# Successive mutations in a nanobody against a JAB domain-containing protein

The target was a JAB domain-containing protein from *Pediococcus*, and the binder was a nanobody. Residues are numbered sequentially along each chain as shown.

Target sequence: MHLHKIFYALIKNEVIYKQELFAGIISTMAVEPFQIIQTAVLVNTPRIIIAHNHPSGRFDEPSQNDITFTQNLNKILKMVGIELIDSIIVSPNSYYSLADNRLLSE

Starting nanobody sequence: QVQLQESGGGLVQPGGSLRLSCSASGSTISGYRMGWYRQALGKQRELVANIGRNGVTNYIDSVKGRFTISRDNAKNMVYLQMNSLKPEDTAVYFCNALEIAGEGELILYDYWGQGTQVTVSS

Here is the predicted structure of the unmutated complex.
């Protein structure tokens, strides 16, 4: 079973841009912070949310790599004036919000 | 759909306090991340604080320690207690409700109040 990383952007209270980013079973080619930042700047959005699932599809809790990636991304986004609303791990019947668990910042 | 009404803004001297209220109608706020944003004249609207469905709060650095966001789901109210106010806090303050639906496809619903003016005179 192969699962996708999903990237979303918000402008003026609507989802204006949705990009599916594909990481497959081997996630070494996963989205880098630069790709997310580049997309957000090109879409000209002041606020973004990112979402992904795990390759196995059975875990909805973040790995340490997920946490570190999110916190580094949030730090960079703050510097350029873009709000990271949340990072969400999606499973078929639930989701895990990093914001709700105080994980967007150190 | 939820409708939001802010109140409690006004004119205050530096160092003073104000308490903003956001009354929600049309839907309960229990499923929403609630937030306060502000927009100073000539500037973009910026986050001030938000509070998740489970009560987890987040503040921008410039207000941390001075402002407190809270929610009362039973009364369908959100509050922003603003202490030690500074001229830099002068802005229109907006209440925000965000619903994130994650069943199969992520759907975002984002609602705003009309704003309440806070003026801190120097």
């Amino acid at each position: 079973m192969h699962l996708h990383k999903i990237f979303y952007a918000l402008i003026k209270n609507e989802v204006i841009y949705k990009q599916e980013l594909f990481a497959g079973i081997i996630s070494t080619m996963a989205v880098e912070p630069f790709q997310i930042i580049q997309t957000a700047v090109l879409v000209n959005t002041p606020r973004i949310i990112i979402a992904h699932n795990h390759p196995s599809g059975r875990f909805d809790e973040p790995s340490q790599n997920d946490i570190t990636f999110t916190q580094n991304l949030n730090k960079i986004l703050k510097m350029v004036g873009i709000e990271l609303i949340d990072s969400i791990i999606v499973s078929p019947n639930s989701y895990y919000s990093l914001a709700d668990n105080r994980l967007l910042s150190e | 759909q939820v409708q939001l009404q802010e109140s409690g803004g006004g004119l205050v001297q530096p160092g003073g306090s104000l308490r903003l209220s956001c009354s929600a109608s049309g839907s309960t706020i229990s499923g929403y991340r609630m937030g306060w944003y502000r927009q100073a004249l000539g500037k973009q609207r910026e986050l001030v604080a938000n509070i998740g469905r489970n009560g987890v709060t987040n503040y921008i650095d410039s207000v941390k320690g001075r402002f407190t966001i809270s929610r009362d789901n039973a009364k369908n109210m959100v509050y922003l207690q603003m202490n030690s106010l500074k001229p830099e806090d002068t802005a229109v303050y907006f209440c925000n409700a965000l619903e994130i639906a994650g069943e199969g496809e992520l759907i975002l619903y984002d609602y705003w109040g009309q704003g309440t003016q806070v003026t801190v005179s120097s």

Every structure and every binding outcome described here was computed by a predictive model; none was measured in an experiment.

## Trial 1: Leu108Ile

Predicted engagement of the target by the Leu108Ile variant intensified, and the mutation was carried forward. Residue 108 lies in CDR3 of the nanobody. The original leucine packed against target Leu10, Val15 and Ile49, whereas isoleucine kept only Ile49. Nearby, the backbone of binder Ile100 gained a hydrogen bond to target Tyr95. Both side chains are greasy and similar in size, so the position kept its character; the shorter list of contacts does not itself explain the gain.

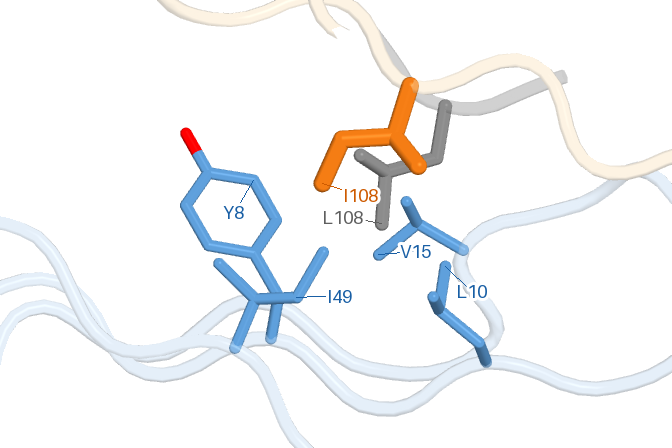
Close-up of Leu108Ile near target residues Tyr8, Leu10, Val15 and Ile49, with the old side chain in gray, the new one in orange and the target's residues in blue. Each close-up shows one of several predicted models, with close polar atoms joined by dashes; only those that persist from model to model count as bonds in the text.

## Trial 2: Arg53His

For the variant Arg53His, the predicted verdict was neutral for binding, and the working design kept its arginine. Residue 53, in CDR2, had hydrogen-bonded to target Tyr95 and formed a salt bridge with target Asp100. Histidine retained only a hydrogen bond to Asp100. One polar link to the acidic residue was perhaps enough to offset the loss of the others.

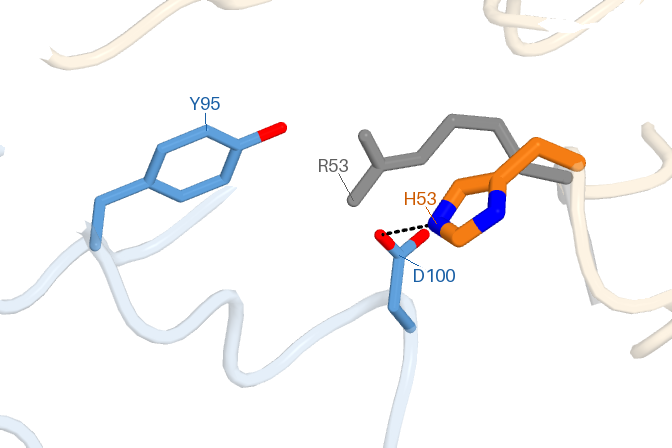
Close-up of Arg53His near target residues Tyr95 and Asp100.

## Trial 3: Leu106Gly

It seemed that Leu106Gly, when placed in the working design, was strongly unfavorable to predicted binding, and it was not kept. Leu106, in CDR3, had packed against target Ile88 and Val90. Glycine made no lasting contact with the target. Contacts elsewhere were also lost, among them the hydrogen bond from the side chain of binder Asn54 to the backbone of Asp100. The likely reason is that glycine has no side chain with which to cover this hydrophobic patch.

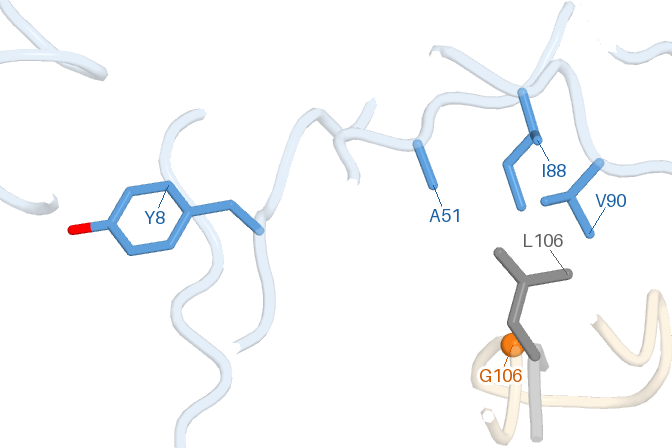
Close-up of Leu106Gly near target residues Tyr8, Ala51, Ile88 and Val90.

## Trial 4: Asp110His

It was the Asp110His variant whose binding was assessed next, and that binding was predicted to be weaker than that of the working design, which therefore stood. Asp110, near the end of CDR3, had formed a salt bridge with target Arg47. Histidine made only slight contact with target Leu10, Asn13 and Ile85, and binder Tyr37 lost its own hydrogen bond to Arg47. The negative charge of aspartate probably suits Arg47, and histidine cannot supply it.

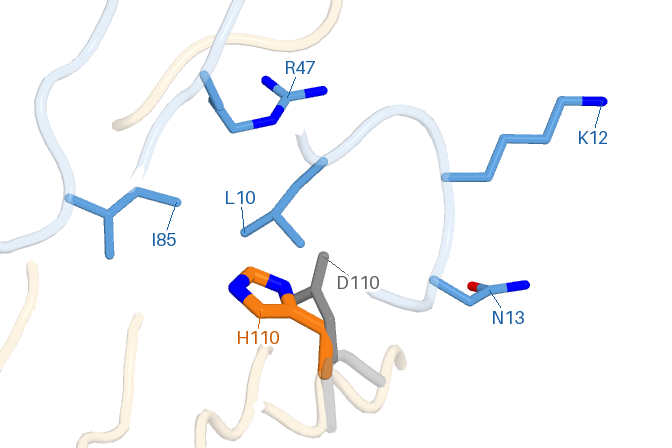
Close-up of Asp110His near target residues Leu10, Lys12, Asn13, Arg47 and Ile85.

## Trial 5: Arg33Asn

On a first reading, Arg33Asn seemed to hurt predicted binding, and arginine was retained. Arg33, in CDR1, had formed salt bridges with target Asp86 and Asp100, as well as hydrogen bonds to Ser97 and to the backbone of Ile85. Asparagine had only marginal contact with Asp100. Several contacts appeared elsewhere, including binder Asn54 against Asp100, but they did not make up the difference. Asparagine is shorter and uncharged, which probably leaves the two acidic residues poorly matched.

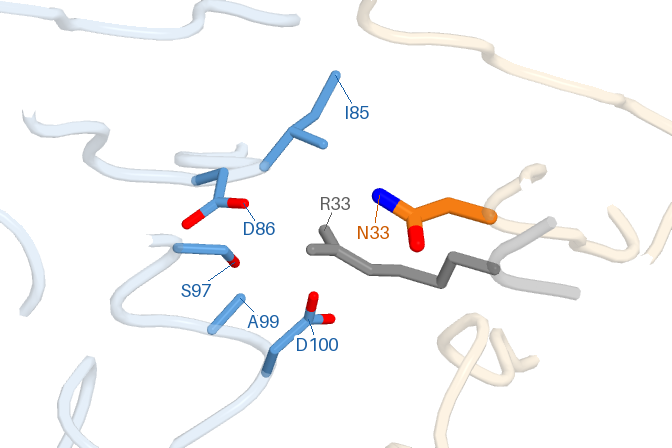
Close-up of Arg33Asn near target residues Ile85, Asp86, Ser97, Ala99 and Asp100.

## Trial 6: Arg33Ser

Predicted engagement of the target by the Arg33Ser variant waned severely, and the mutation was not adopted. The arginine contacts at stake were those of the previous trial: Asp86, Asp100, Ser97 and the backbone of Ile85. With serine, the modelled placement was too uncertain for any new contacts to be read. As with asparagine, the loss of positive charge and length is a plausible cause.

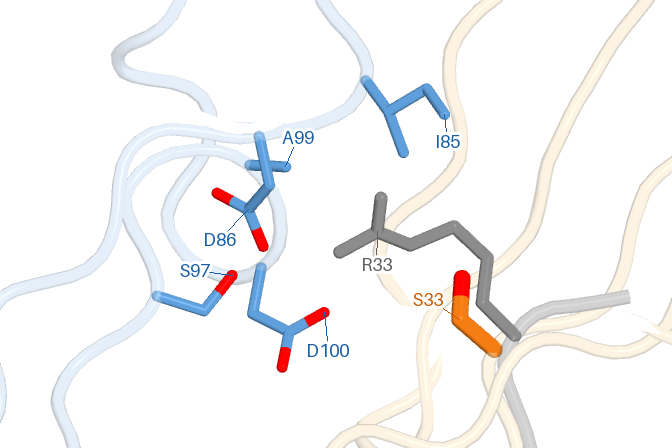
Close-up of Arg33Ser near target residues Ile85, Asp86, Ser97, Ala99 and Asp100.

## Trial 7: Arg53Lys

For the variant Arg53Lys, the predicted verdict was again neutral for binding, so the working design was unchanged. Lysine kept the hydrogen bond to target Tyr95 but not the salt bridge with Asp100, and binder Leu47 no longer packed against target Glu83. Histidine had kept the link to Asp100 instead. Position 53 thus appeared to tolerate different polar side chains that preserve part of the arginine's bonding.

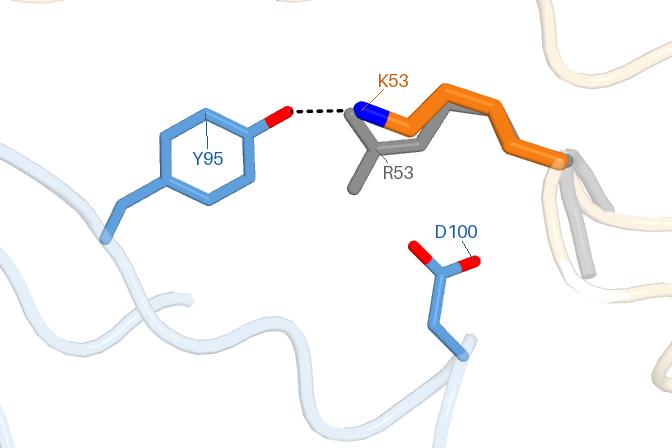
Close-up of Arg53Lys near target residues Tyr95 and Asp100.

## Trial 8: Arg33Lys + Glu103Asn

It seemed that Arg33Lys + Glu103Asn, when placed in the working design, was favorable to predicted binding, and both mutations were carried forward. Lys33 packed against target Ile85 and lost the modelled salt bridges of arginine. In CDR3, Glu103 had packed against target Asn93; Asn103 made only light contact with Ser91, Pro92 and Asn93. The neighboring Gly104 gained a backbone-to-backbone hydrogen bond with Pro92. Lysine does keep a positive charge near the acidic residues, unlike asparagine or serine, but the trial cannot divide the gain between the two mutations.

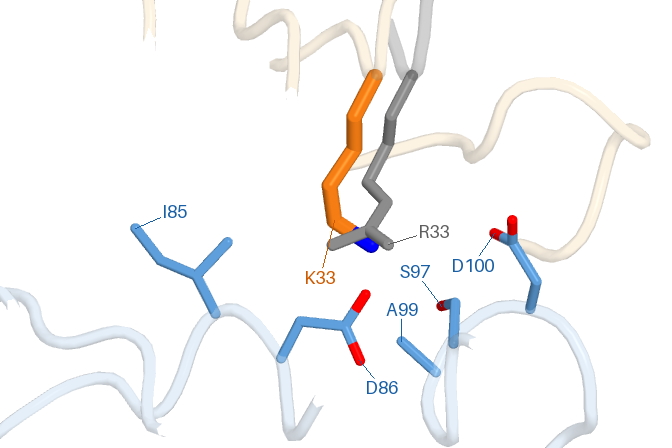
Close-up of Arg33Lys, from the paired variant, near target residues Ile85, Asp86, Ser97, Ala99 and Asp100.

## Trial 9: Leu106Phe + Asp110Met

It was the Leu106Phe + Asp110Met variant whose binding was assessed here, and that binding was predicted to be weaker than that of the working design, so neither mutation was kept. Leu106 had packed against target Tyr8 and Ile88, with a backbone hydrogen bond to Tyr8. Phe106 touched more of the target, including Phe7, Ile49 and Val90, but the whole binder shifted. Met110 packed against target Ile11 and Ile16, and the salt bridge from Asp110 to Arg47 disappeared. Loss of that charge pairing may have contributed, though the two effects cannot be separated.

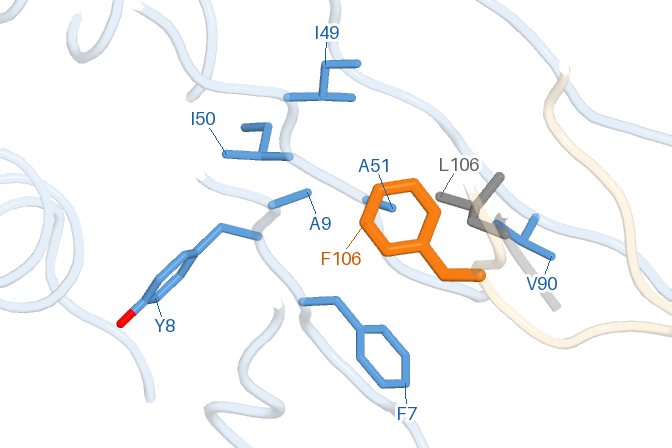
Close-up of Leu106Phe, from the paired variant, near target residues Phe7, Tyr8, Ala9, Ile49, Ile50, Ala51 and Val90.

## Trial 10: Asn58Arg

On a first reading, Asn58Arg seemed neutral for predicted binding, and the working design kept asparagine. Asn58, in CDR2, had no lasting contact with the target. Arginine packed against target Leu104, while the backbone hydrogen bond between binder Gly104 and target Pro92 was lost. The new contact probably brought little because it set a charged side chain against a greasy one.

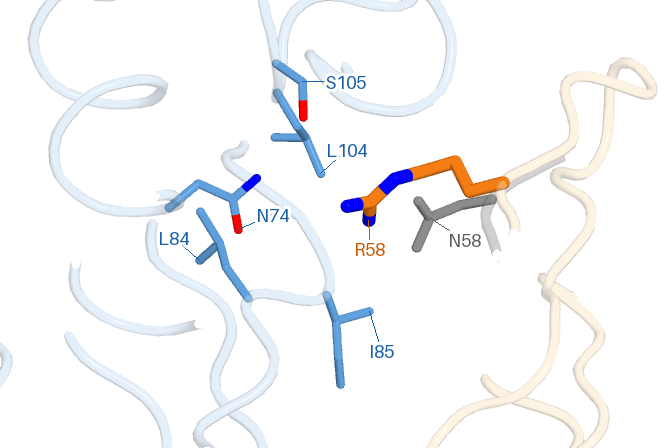
Close-up of Asn58Arg near target residues Asn74, Leu84, Ile85, Leu104 and Ser105.

## Trial 11: Gly104Leu

Predicted engagement of the target by the Gly104Leu variant persisted essentially unchanged, and glycine stayed in place. Gly104, in CDR3, had bonded through its backbone to the backbone of target Ser91 and Pro92. Leucine instead packed against Val90, Ser91 and Pro92. Binder Lys33 and Arg53 lost packing, while Ile100 gained contacts with Ile49 and Tyr95. The new hydrophobic contact may simply have balanced the lost hydrogen bonding.

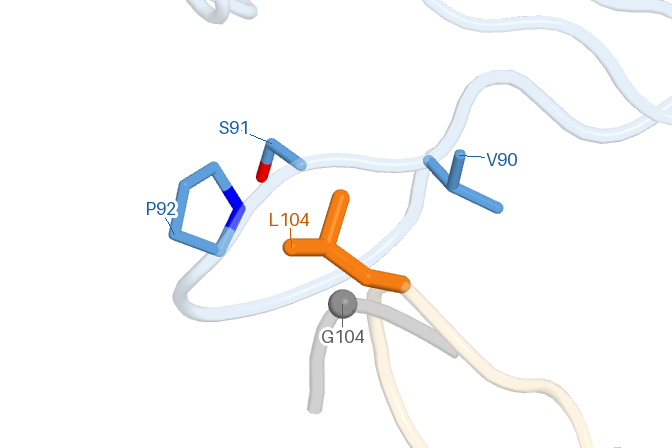
Close-up of Gly104Leu near target residues Val90, Ser91 and Pro92.

## Trial 12: Arg53Asn + Leu106Trp

For the variant Arg53Asn + Leu106Trp, the predicted verdict was destabilizing for binding, and neither mutation was retained. Asn53 lost all lasting contact with the target, including the arginine's links to Tyr95 and Asp100. Trp106 left Tyr8 and Ile88 and packed against Val90, Ser94 and Tyr95. Asparagine's short, uncharged side chain and tryptophan's bulk are both possible causes, and the trial does not isolate either.

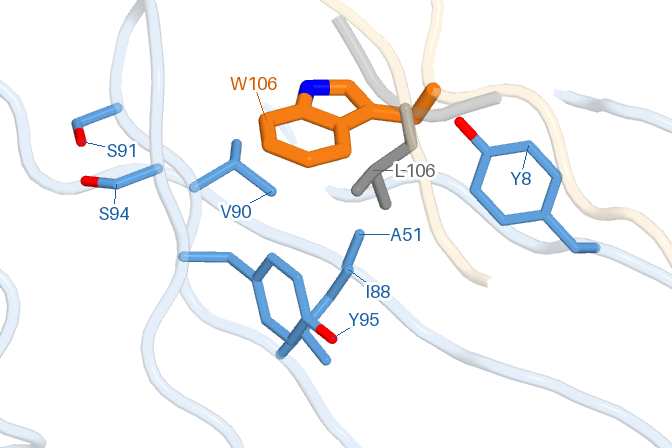
Close-up of Leu106Trp, from the paired variant, near target residues Tyr8, Ala51, Ile88, Val90, Ser91, Ser94 and Tyr95.

## Trial 13: Asn50Gln

It seemed that Asn50Gln, when placed in the working design, was strongly unfavorable to predicted binding, and it was set aside. Asn50, in CDR2, had only grazed target Glu83, whereas the longer glutamine formed a hydrogen bond to it. The contacts therefore do not explain the large loss.

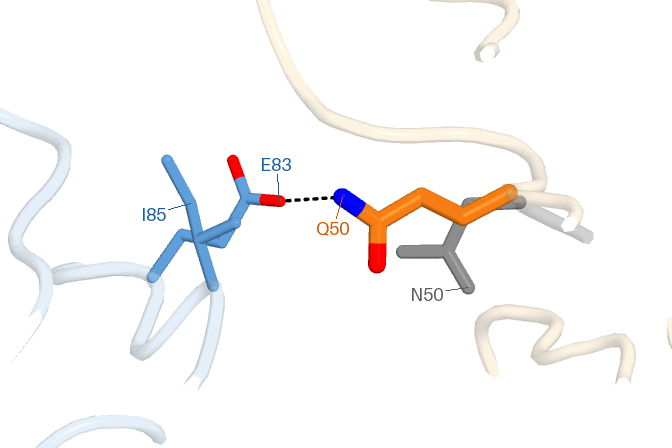
Close-up of Asn50Gln near target residues Glu83 and Ile85.

## Trial 14: Gly102Asn

It was the Gly102Asn variant whose binding was assessed next, and that binding was predicted to be stronger than that of the working design. The mutation was carried forward. Gly102, in CDR3, had made no lasting contact. The asparagine side chain hydrogen-bonded to the backbone of target Ser91 and Ser94 and packed against Asn93 and Ser94. A small polar side chain probably suits this exposed stretch of backbone, which glycine could not reach with a side chain of its own.

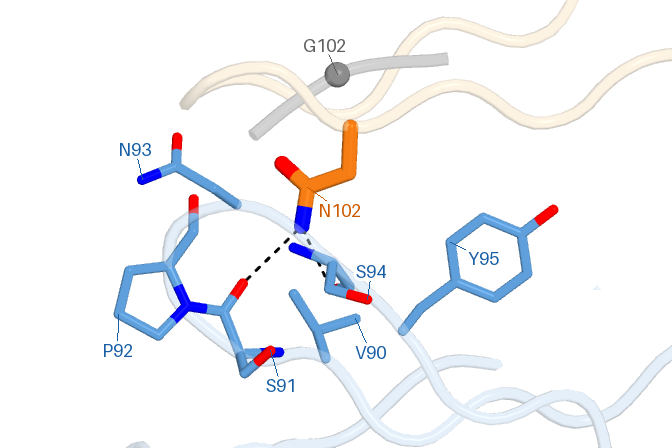
Close-up of Gly102Asn near target residues Val90, Ser91, Pro92, Asn93, Ser94 and Tyr95.

## Trial 15: Ile100Arg

On a first reading, Ile100Arg seemed to hurt predicted binding, and isoleucine was retained. Ile100, in CDR3, had packed against target Ile49, Ile88 and Tyr95. Arginine gained salt bridges with Asp86 and Asp100 and a hydrogen bond to Ser97, but lost Ile49. Placing a charge beside hydrophobic residues probably cost more than the new polar contacts returned.

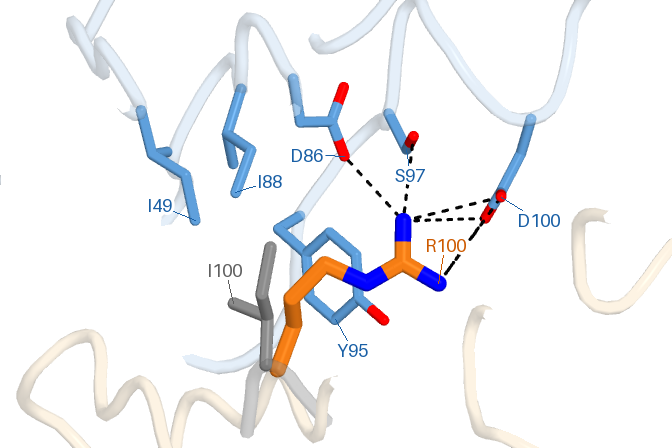
Close-up of Ile100Arg near target residues Ile49, Asp86, Ile88, Tyr95, Ser97 and Asp100.

## Trial 16: Lys33Arg + Asn102Ala

Predicted engagement of the target by the Lys33Arg + Asn102Ala variant waned, and the working design kept Lys33 and Asn102. Arg33 retained the hydrogen bond to the backbone of Ile85 and regained salt bridges with Asp86 and Asp100. Ala102 packed against Tyr95 but lost the hydrogen bonds to Ser91 and Ser94, which its nonpolar side chain cannot form. That loss is a plausible cause, although the change at position 33 may also have mattered.

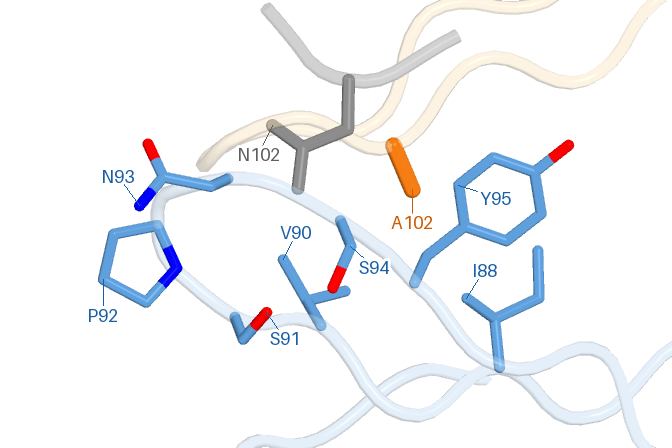
Close-up of Asn102Ala, from the paired variant, near target residues Ile88, Val90, Ser91, Pro92, Asn93, Ser94 and Tyr95.

## Trial 17: Asn102Asp + Gly104Arg

For the variant Asn102Asp + Gly104Arg, the predicted verdict was destabilizing for binding, and neither mutation was adopted. Asp102 packed against Tyr95 without the asparagine's hydrogen bonds to the backbone of Ser91 and Ser94. Arg104 made no lasting contact, and the backbone hydrogen bonds of Gly104 to Pro92 and Asn93 were gone. The loss of this polar network probably weakened the fit, with the share of each mutation unresolved.

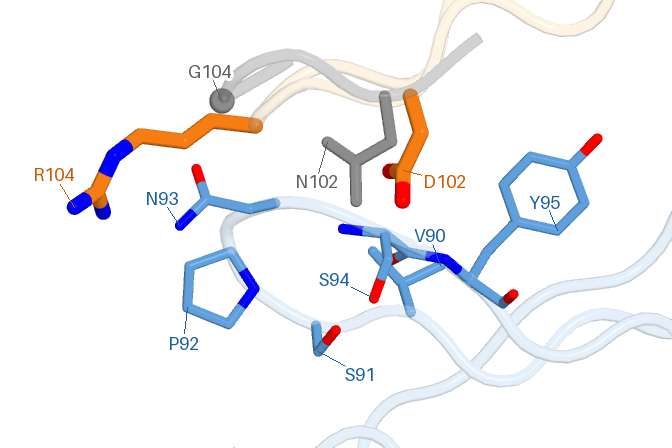
Close-up of Asn102Asp + Gly104Arg near target residues Val90, Ser91, Pro92, Asn93, Ser94 and Tyr95.

## The final design

The best design overall was the one reached in Trial 14, carrying Leu108Ile, Arg33Lys, Glu103Asn and Gly102Asn. Its binding was predicted to be far stronger than that of the starting nanobody.

Final nanobody sequence: QVQLQESGGGLVQPGGSLRLSCSASGSTISGYKMGWYRQALGKQRELVANIGRNGVTNYIDSVKGRFTISRDNAKNMVYLQMNSLKPEDTAVYFCNALEIANNGELIIYDYWGQGTQVTVSS

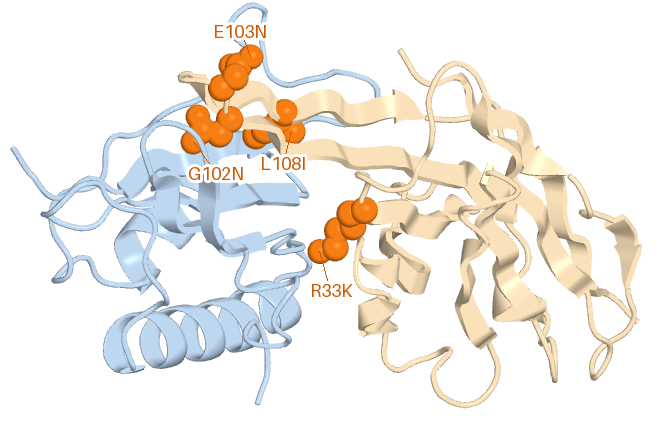
The whole final complex, with the target in pale blue, the binder in pale orange and the side chains that differ from the start shown as orange spheres.

## What this target wants from a binder

The predictions favor a hydrophobic CDR3 core set against target Tyr8, Ile49, Ile88 and Val90. Binder position 106 wants a medium-sized greasy side chain: glycine was far worse, while phenylalanine and tryptophan failed only in paired variants. Isoleucine suited position 108, and position 100 was better left as isoleucine than given a charge.

Around this core, polar chemistry matters. Position 110 favors aspartate opposite target Arg47. Position 33 favors a long, positively charged side chain near Asp86 and Asp100; lysine was part of a successful pair, but its advantage over arginine was never isolated. Position 53 accepts arginine, lysine or histidine, with asparagine doubtful. Asparagine at position 102 reaches the target backbone at Ser91 and Ser94, and its replacements did worse, though always alongside another mutation. Position 104 tolerated leucine, while arginine there remains suspect.

The predictions advise against short, uncharged side chains at position 33, against glycine at 106 and against glutamine at 50, the last for reasons the contacts do not reveal. They also caution against counting contacts: Ile100Arg and Asn50Gln both gained polar bonds and were still predicted to bind less well.